Engineer: The target is the protein component of ribonuclease P. Its site combines a helical face, neighbouring strands and a lysine-rich stretch, and the binder is an antibody Fv.

Target sequence: MKNFDKFSTNEEFSSVYKVGKKWHCEGVIIFYLNSYEKKIAVVASKKVGKAVVRNRSKRILRALFAKFERYLQDGKYIFVAKNEITELSFSRLEKNLKWGLKKLECFK

Starting Fv: VH: EVQLQQSGAEVVRSGASVKLSCTASGFDVDDLVVHWVKQRPEKGLEWIGWIFTDIGEAYVPKFQGKATMTADTSSNTAYLQLSSLTSEDTAVYYCNADDIYSKEYKDYWGQGTLVTVSA VL: DIVMTQSQKFMSTSVGDRVSITCKASQNINKLLAWYQQKPGQSPKLMIYSASTRATGVPDRFTGSGSGTDFTLTISNMQSEDLADYFCQQLYSNPFTFGAGTKLELK

Folding the sequences together gives this model.
Amino acid sequence: MKNFDKFSTNEEFSSVYKVGKKWHCEGVIIFYLNSYEKKIAVVASKKVGKAVVRNRSKRILRALFAKFERYLQDGKYIFVAKNEITELSFSRLEKNLKWGLKKLECFK
Amino acid sequence: EVQLQQSGAEVVRSGASVKLSCTASGFDVDDLVVHWVKQRPEKGLEWIGWIFTDIGEAYVPKFQGKATMTADTSSNTAYLQLSSLTSEDTAVYYCNADDIYSKEYKDYWGQGTLVTVSA
Amino acid sequence: DIVMTQSQKFMSTSVGDRVSITCKASQNINKLLAWYQQKPGQSPKLMIYSASTRATGVPDRFTGSGSGTDFTLTISNMQSEDLADYFCQQLYSNPFTFGAGTKLELK
Repeated sequence: MKNFDKFSTNEEFSSVYKVGKKWHCEGVIIFYLNSYEKKIAVVASKKVGKAVVRNRSKRILRALFAKFERYLQDGKYIFVAKNEITELSFSRLEKNLKWGLKKLECFK
Repeated sequence: EVQLQQSGAEVVRSGASVKLSCTASGFDVDDLVVHWVKQRPEKGLEWIGWIFTDIGEAYVPKFQGKATMTADTSSNTAYLQLSSLTSEDTAVYYCNADDIYSKEYKDYWGQGTLVTVSA
Repeated sequence: DIVMTQSQKFMSTSVGDRVSITCKASQNINKLLAWYQQKPGQSPKLMIYSASTRATGVPDRFTGSGSGTDFTLTISNMQSEDLADYFCQQLYSNPFTFGAGTKLELK
């Protein structure tokens, strides 16, 4: 089973931000662009909090992506943390992501 | 609603630098992915790059070193600085914003800024 | 660089017509193509992204199709407000190049 690769440069984000589909969940925004590539990025702005909070939020979203990745179709995924992410349990955020990925038709 | 107001036309000398502004209203500039586009009548549209404040930025290779994108959250303004100007830099420059926090896919454009590079 | 070719620089049309504007990529770009409309004295407007998805507020008469190298923007029941320049752009690889444009004119 192939794992998704990380985005390695900011340039790789460009098409996903410009023409990717998006879905708003409580705590996270999901971008998806259909592609033969398998890429994942997790981002958090200063609106989420200070660096420690941002890094924790990113780790949570990466852990959740890892739970879904083998059931996801190929493509480029970006998870953008929203400021309310710090108020959500892991379980609630998981349910939110599962629903959003389903609505974006990302499951095989 | 996001509205983008760009700075006025510039006439600048070859070799100089210019800094163009794009002020957002209705939303914070740090909620936007701000793109810059160059338009010349004979060459059409050229995408320069994007900036997403506190997340990242990317440039088309030919504009690396020529263009510098920044944003200032206190003035709610994105900037495009062009350096070492030549006649090739004479163009209209647009800012374009994607509000990633909107549930709708909306495409917002500034009105454009004409830069004229004189010898 | 990926070259985006719009073979028709100008197209003459009439209100009510069905108009098809083509765009050809110099290599496979999957569906990573956008269409923009630009009216005289105005900024560009995104019409279609991902080859076939209409942007918010774009009328149903605009449809995009194609994949790989050959792409088409079709305007059914053309309206006077649709007279404009139309540009394609590939978003497959940097630099994200545009076609030279197709200008719709009245007969």

Analyst: Every structure and every effect of an edit here is inferred from computer predictions, not measured. HC and LC mark the binder's heavy and light chains, each numbered sequentially.

Engineer: Does LC L91Y, in CDR-L3, gain or lose predicted affinity against the starting design?

Analyst: It loses a great deal of predicted affinity. The leucine rests against target K18 and V19, and its backbone hydrogen-bonds to target S15. The variant has no reliable pose, so the cause is unclear.

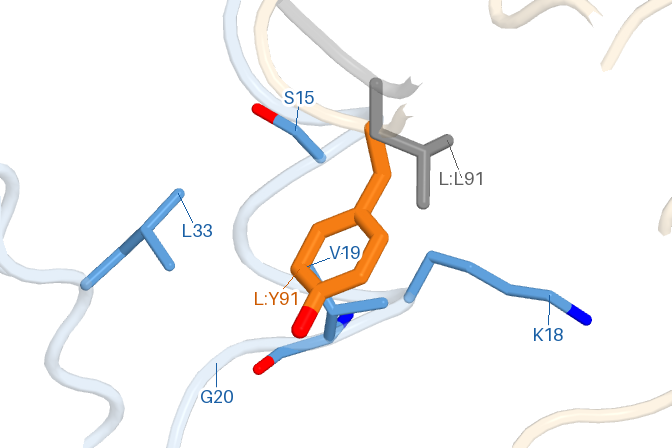
LC L91Y is overlaid on the earlier pose, old side chain gray and new orange, with target S15, K18 and V19 in blue. These views use one predicted model apiece and draw its polar contacts as dashes; some don't hold up in repeat predictions, and the text doesn't count them.

Engineer: Would HC E57T, in CDR-H2, leave predicted binding unaffected?

Analyst: No, predicted binding drops sharply. The glutamate hydrogen-bonds to target N10 through its backbone, which threonine could also do. That contact doesn't explain why the variant cannot be placed with confidence.

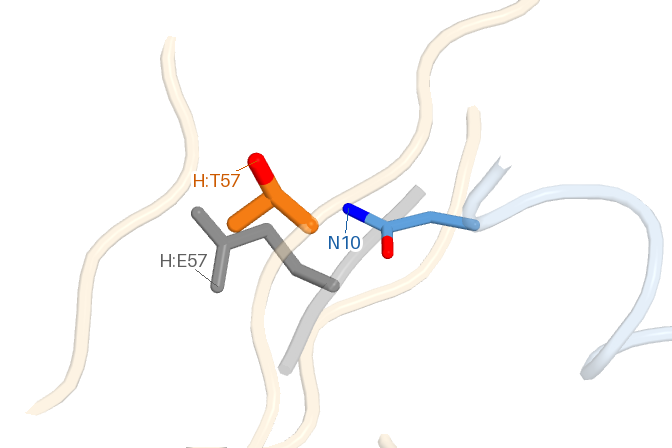
HC E57T is shown beside target N10.

Engineer: True or false: HC D30R/D54R with LC F96L is predicted to bind less tightly.

Analyst: True, far less tightly in the model. The aspartates, in CDR-H1 and CDR-H2, form salt bridges with target K47 and K46 respectively, while LC F96 touches target S14. Arginines might repel those lysines, but with three edits and no dependable pose, blame stays open.

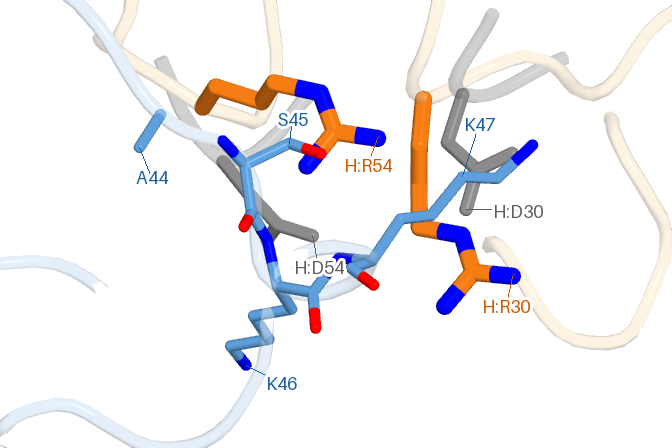
HC D30R/D54R is overlaid on the earlier pose near target K46 and K47.

Engineer: Does LC L32F, in CDR-L1, raise or lower computed affinity?

Analyst: Computed affinity falls steeply. The leucine contacts target L33, whereas the variant's placement is too uncertain to show what the larger ring does.

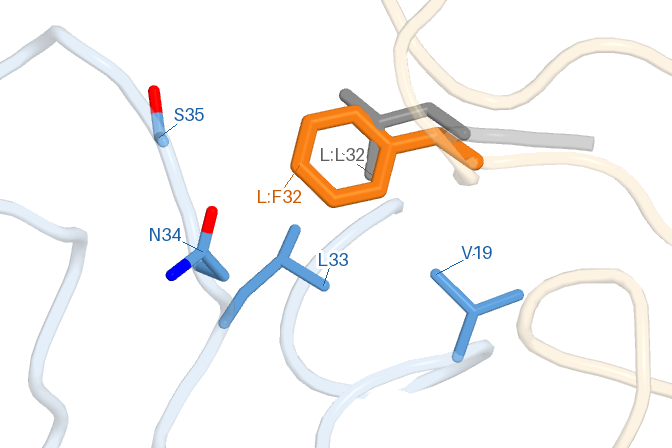
LC L32F appears with target V19, L33, N34 and S35.

Engineer: Is modelled binding indifferent to HC K103E, in CDR-H3?

Analyst: No, modelled binding is much weaker. The lysine lies against target H24, and the charge reversal yields no trustworthy pose to interpret. The starting design remains the current lead.

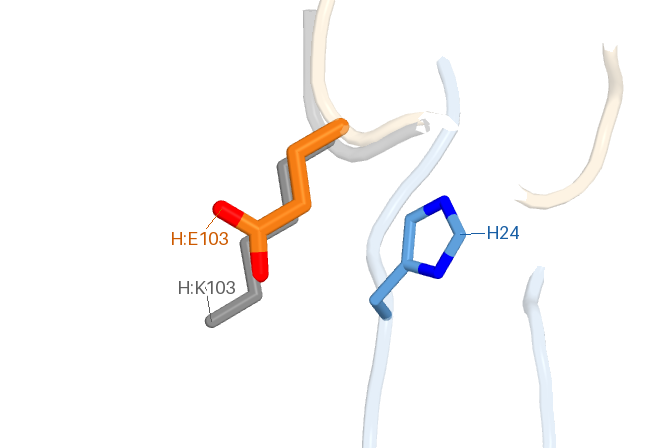
HC K103E is shown beside target H24.

Engineer: True or false: HC D54P/A58L with LC N94T weakens predicted binding.

Analyst: False; it is predicted to bind more tightly and becomes the current lead. HC P54 trades the salt bridge to target K46 for packing against target V43 and S45. HC L58 only grazes target N10, E11 and S14, where alanine packs against the first two. LC T94, in CDR-L3, keeps asparagine's hydrogen bond to target E11.

Elsewhere, HC D98 gains a salt bridge to target K18 and HC Y101 a hydrogen bond to target S45, while HC W50 loses some packing. The interface seems to resettle, and no single edit can take the credit.

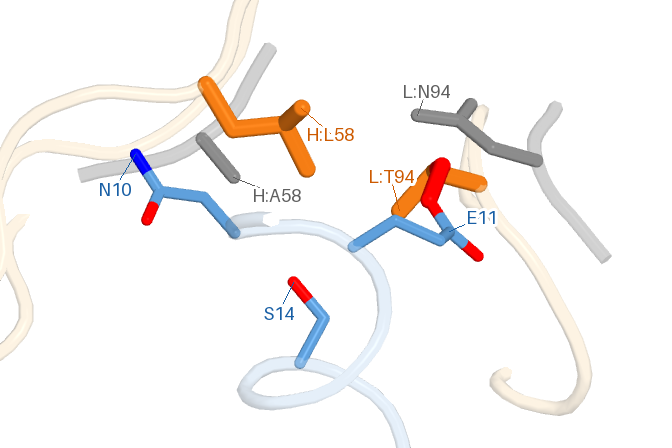
HC A58L and LC N94T appear with target N10, E11 and S14.

Engineer: Does HC F52T with LC Y92Q/T94K gain or lose predicted affinity?

Analyst: It loses predicted affinity and is set aside. HC F52, in CDR-H2, nestles against target F13 and V43, whereas threonine makes no lasting contact. LC Q92 gives up a faint touch on target S15, and LC K94 merely brushes target E11, without the hydrogen bond. Either the lost hydrophobic packing or the lost bond could matter.

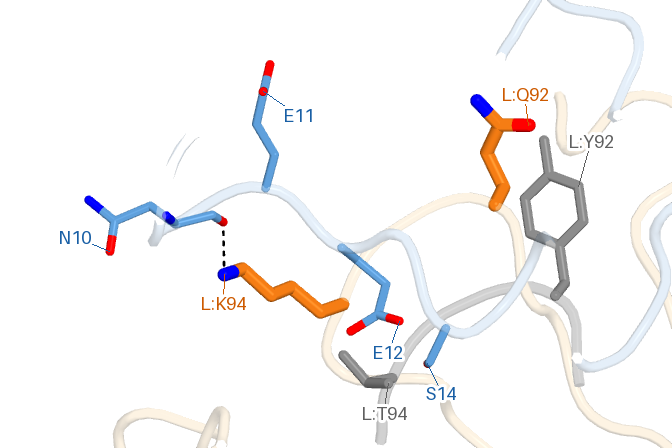
LC Y92Q/T94K is shown with target N10, E11, E12 and S14.

Engineer: Would HC P54I leave computed binding as it is?

Analyst: No, computed binding drops, so proline stays. Both residues contact target V43 and S45, but HC Y101 loses its bond to target S45 and LC L32 its contact with target V19, despite gains elsewhere. Proline's constrained backbone may help shape the loop.

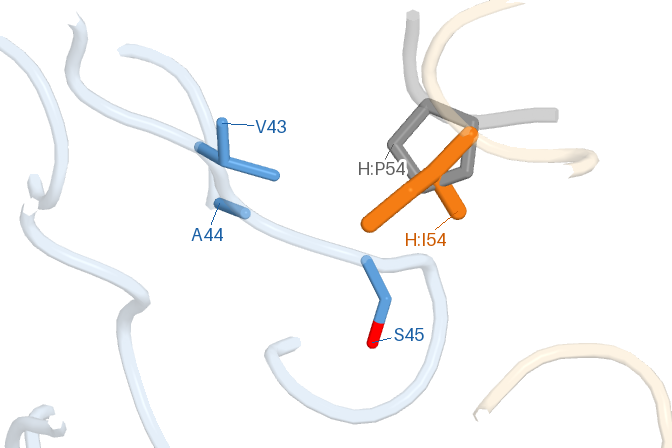
HC P54I appears beside target V43, A44 and S45.

Engineer: True or false: HC L58K/S102D/Y105H is expected to bind less tightly than the current lead.

Analyst: True, expected binding is far weaker. In the current lead, the backbone of HC S102 hydrogen-bonds to target K22 and H24. Its CDR-H3 neighbour HC Y105 skims target K18, and HC L58 also makes only light contact. Without a credible pose, I can't tell which change hurts.

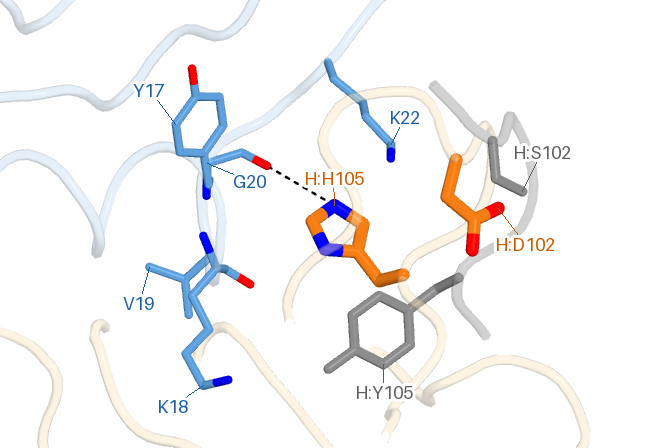
HC S102D/Y105H is shown with target Y17, K18, V19 and K22.

Engineer: Does HC D30T/L58K/Y105W gain or lose modelled affinity?

Analyst: It loses modelled affinity heavily. It replaces HC D30, which now leans on target K46, and has no reliable pose. This round and the previous one share HC L58K, but both also replace HC Y105, so neither suspect is isolated.

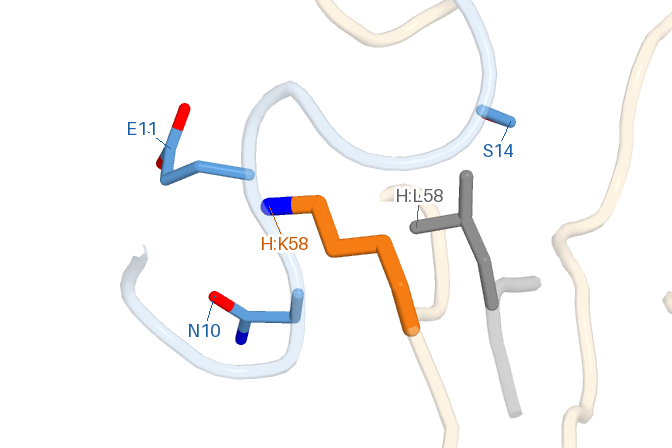
HC L58K appears with target N10, E11 and S14.

Engineer: Would HC K103E with LC L91Y/F96Y leave predicted binding unaffected?

Analyst: No, predicted binding rises greatly, making this the current lead. HC E103 keeps the contact with target H24, and LC Y91 retains target K18 but not V19. Where phenylalanine simply touches target S14, LC Y96 hydrogen-bonds to it and packs against target K18. HC D30 also gains a hydrogen bond to the backbone of target K46.

The new hydroxyl at LC 96 plausibly suits the serine, but its effect isn't isolated. The other two edits each fare very badly alone in the starting design, so their surroundings appear to matter.

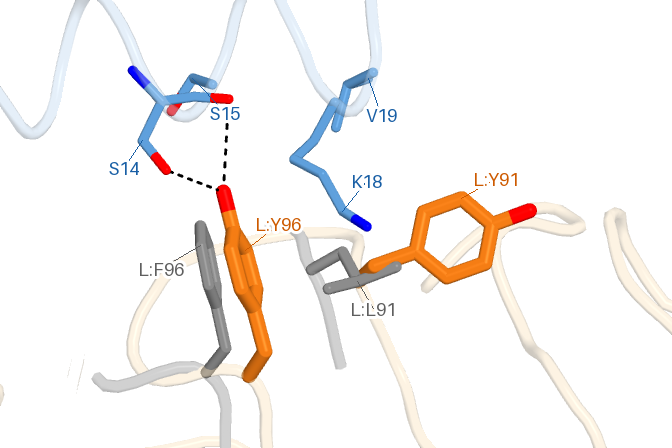
LC L91Y/F96Y is shown with target S14, S15, K18 and V19.

Engineer: True or false: LC L32F, made on this lead, weakens computed binding.

Analyst: False; computed binding tightens, and the edit is carried forward. Both side chains contact target V19, and HC I100 gains packing against target Y17. The ring may cover the valine better. In the starting design, where this edit does badly, the position faces target L33 instead, which might explain the reversal.

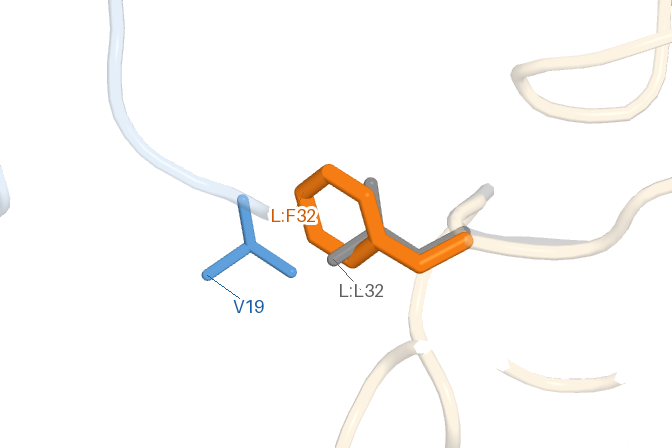
LC L32F appears beside target V19.

Engineer: Does HC Y101F, in CDR-H3, gain or lose predicted affinity?

Analyst: Neither; predicted affinity is about the same, and tyrosine stays. Phenylalanine loses the hydrogen bond to target S45 but still lies against target I29, K47, V80 and K82, suggesting the hydroxyl is dispensable.

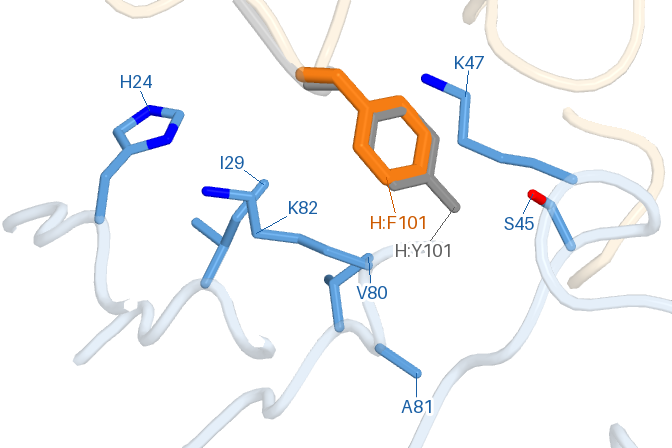
HC Y101F is shown among target I29, S45, K47, V80 and K82.

Engineer: Would HC S102K leave modelled binding unchanged?

Analyst: Yes, essentially unchanged in the model, so serine is retained. The backbone bond to target K22 persists, though the one to target H24 goes, as does that from HC I100 to target K22. Contact through the backbone may make the side chain less important here.

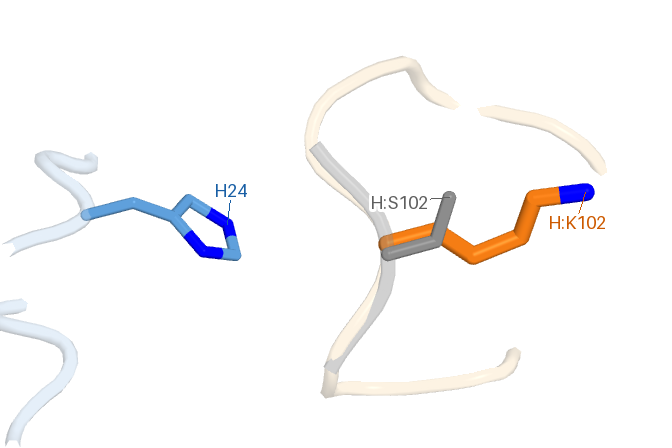
HC S102K appears beside target H24.

Engineer: True or false: HC Y101F with LC F32H/Y96F is predicted to bind less tightly.

Analyst: True, predicted binding weakens, and the current lead stands. LC H32 still meets target V19, though with a more polar ring. LC F96 loses the hydrogen bond to target S14, and HC F101 the one to target S45. Since HC Y101F alone is neutral, the LC edits are likelier causes.

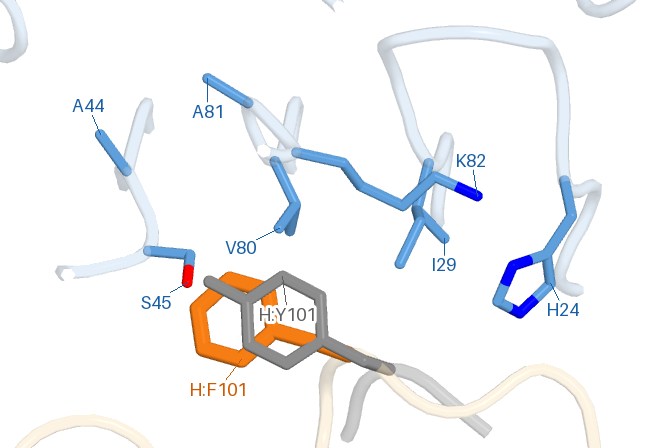
HC Y101F is shown with target I29, S45 and V80.

Engineer: Does HC S102K/E103R with LC Y96Q gain or lose computed affinity?

Analyst: It loses computed affinity and isn't kept. HC K102 again drops the backbone bond to target H24. HC R103 still touches that histidine but brings a positive charge near target K82. LC Q96 loses the bond to target S14 and scarcely reaches target K18. Repulsion or the missing tyrosine could be responsible, as HC S102K alone changes little.

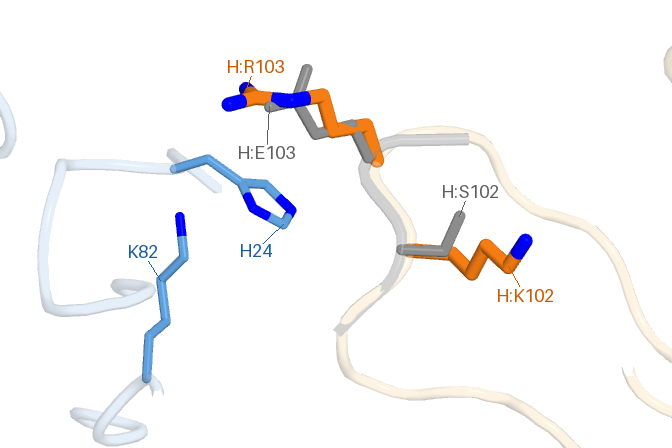
HC S102K/E103R appears with target H24 and K82.

Engineer: Which design comes out best overall?

Analyst: The one carrying HC D54P/A58L/K103E and LC L32F/L91Y/N94T/F96Y. It is predicted to bind far better than the start, with a confidently modelled interface.

Final Fv: VH: EVQLQQSGAEVVRSGASVKLSCTASGFDVDDLVVHWVKQRPEKGLEWIGWIFTPIGELYVPKFQGKATMTADTSSNTAYLQLSSLTSEDTAVYYCNADDIYSEEYKDYWGQGTLVTVSA VL: DIVMTQSQKFMSTSVGDRVSITCKASQNINKFLAWYQQKPGQSPKLMIYSASTRATGVPDRFTGSGSGTDFTLTISNMQSEDLADYFCQQYYSTPYTFGAGTKLELK

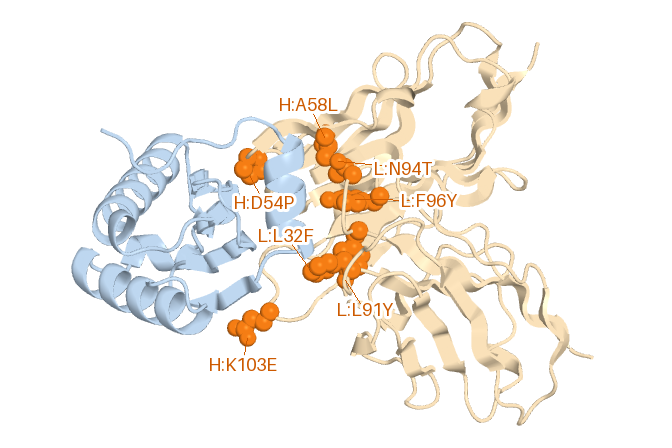
The whole final complex shows the target in pale blue and the binder in pale orange, with side chains that differ from the start as orange spheres.

Engineer: What does this target want from a binder?

Analyst: The predictions favor hydrophobic cover for target F13 and V43 from HC F52 and I55, with proline rather than isoleucine at HC 54. In CDR-H3, they favor a ring at HC 101, hydroxyl optional, against target I29 and V80, alongside backbone bonds to target K22 and H24. Acidic HC D31 and D98 pair with target K47 and K18, though neither is tested by an edit.

Along the helix, they favor LC F32 on target V19, LC Y91 and Y96 around target K18, and a hydroxyl at LC 96 for target S14. The support for those tyrosines comes from combined edits, and both LC F32 and Y91 do badly alone in the starting design.

They lean against shrinking HC F52, replacing LC Y96, or adding positive charge at HC 30, 54 or 58 or LC 94, and against arginine at HC 103. Each of those warnings rests on grouped edits, and any edit needs judging in the design that will carry it.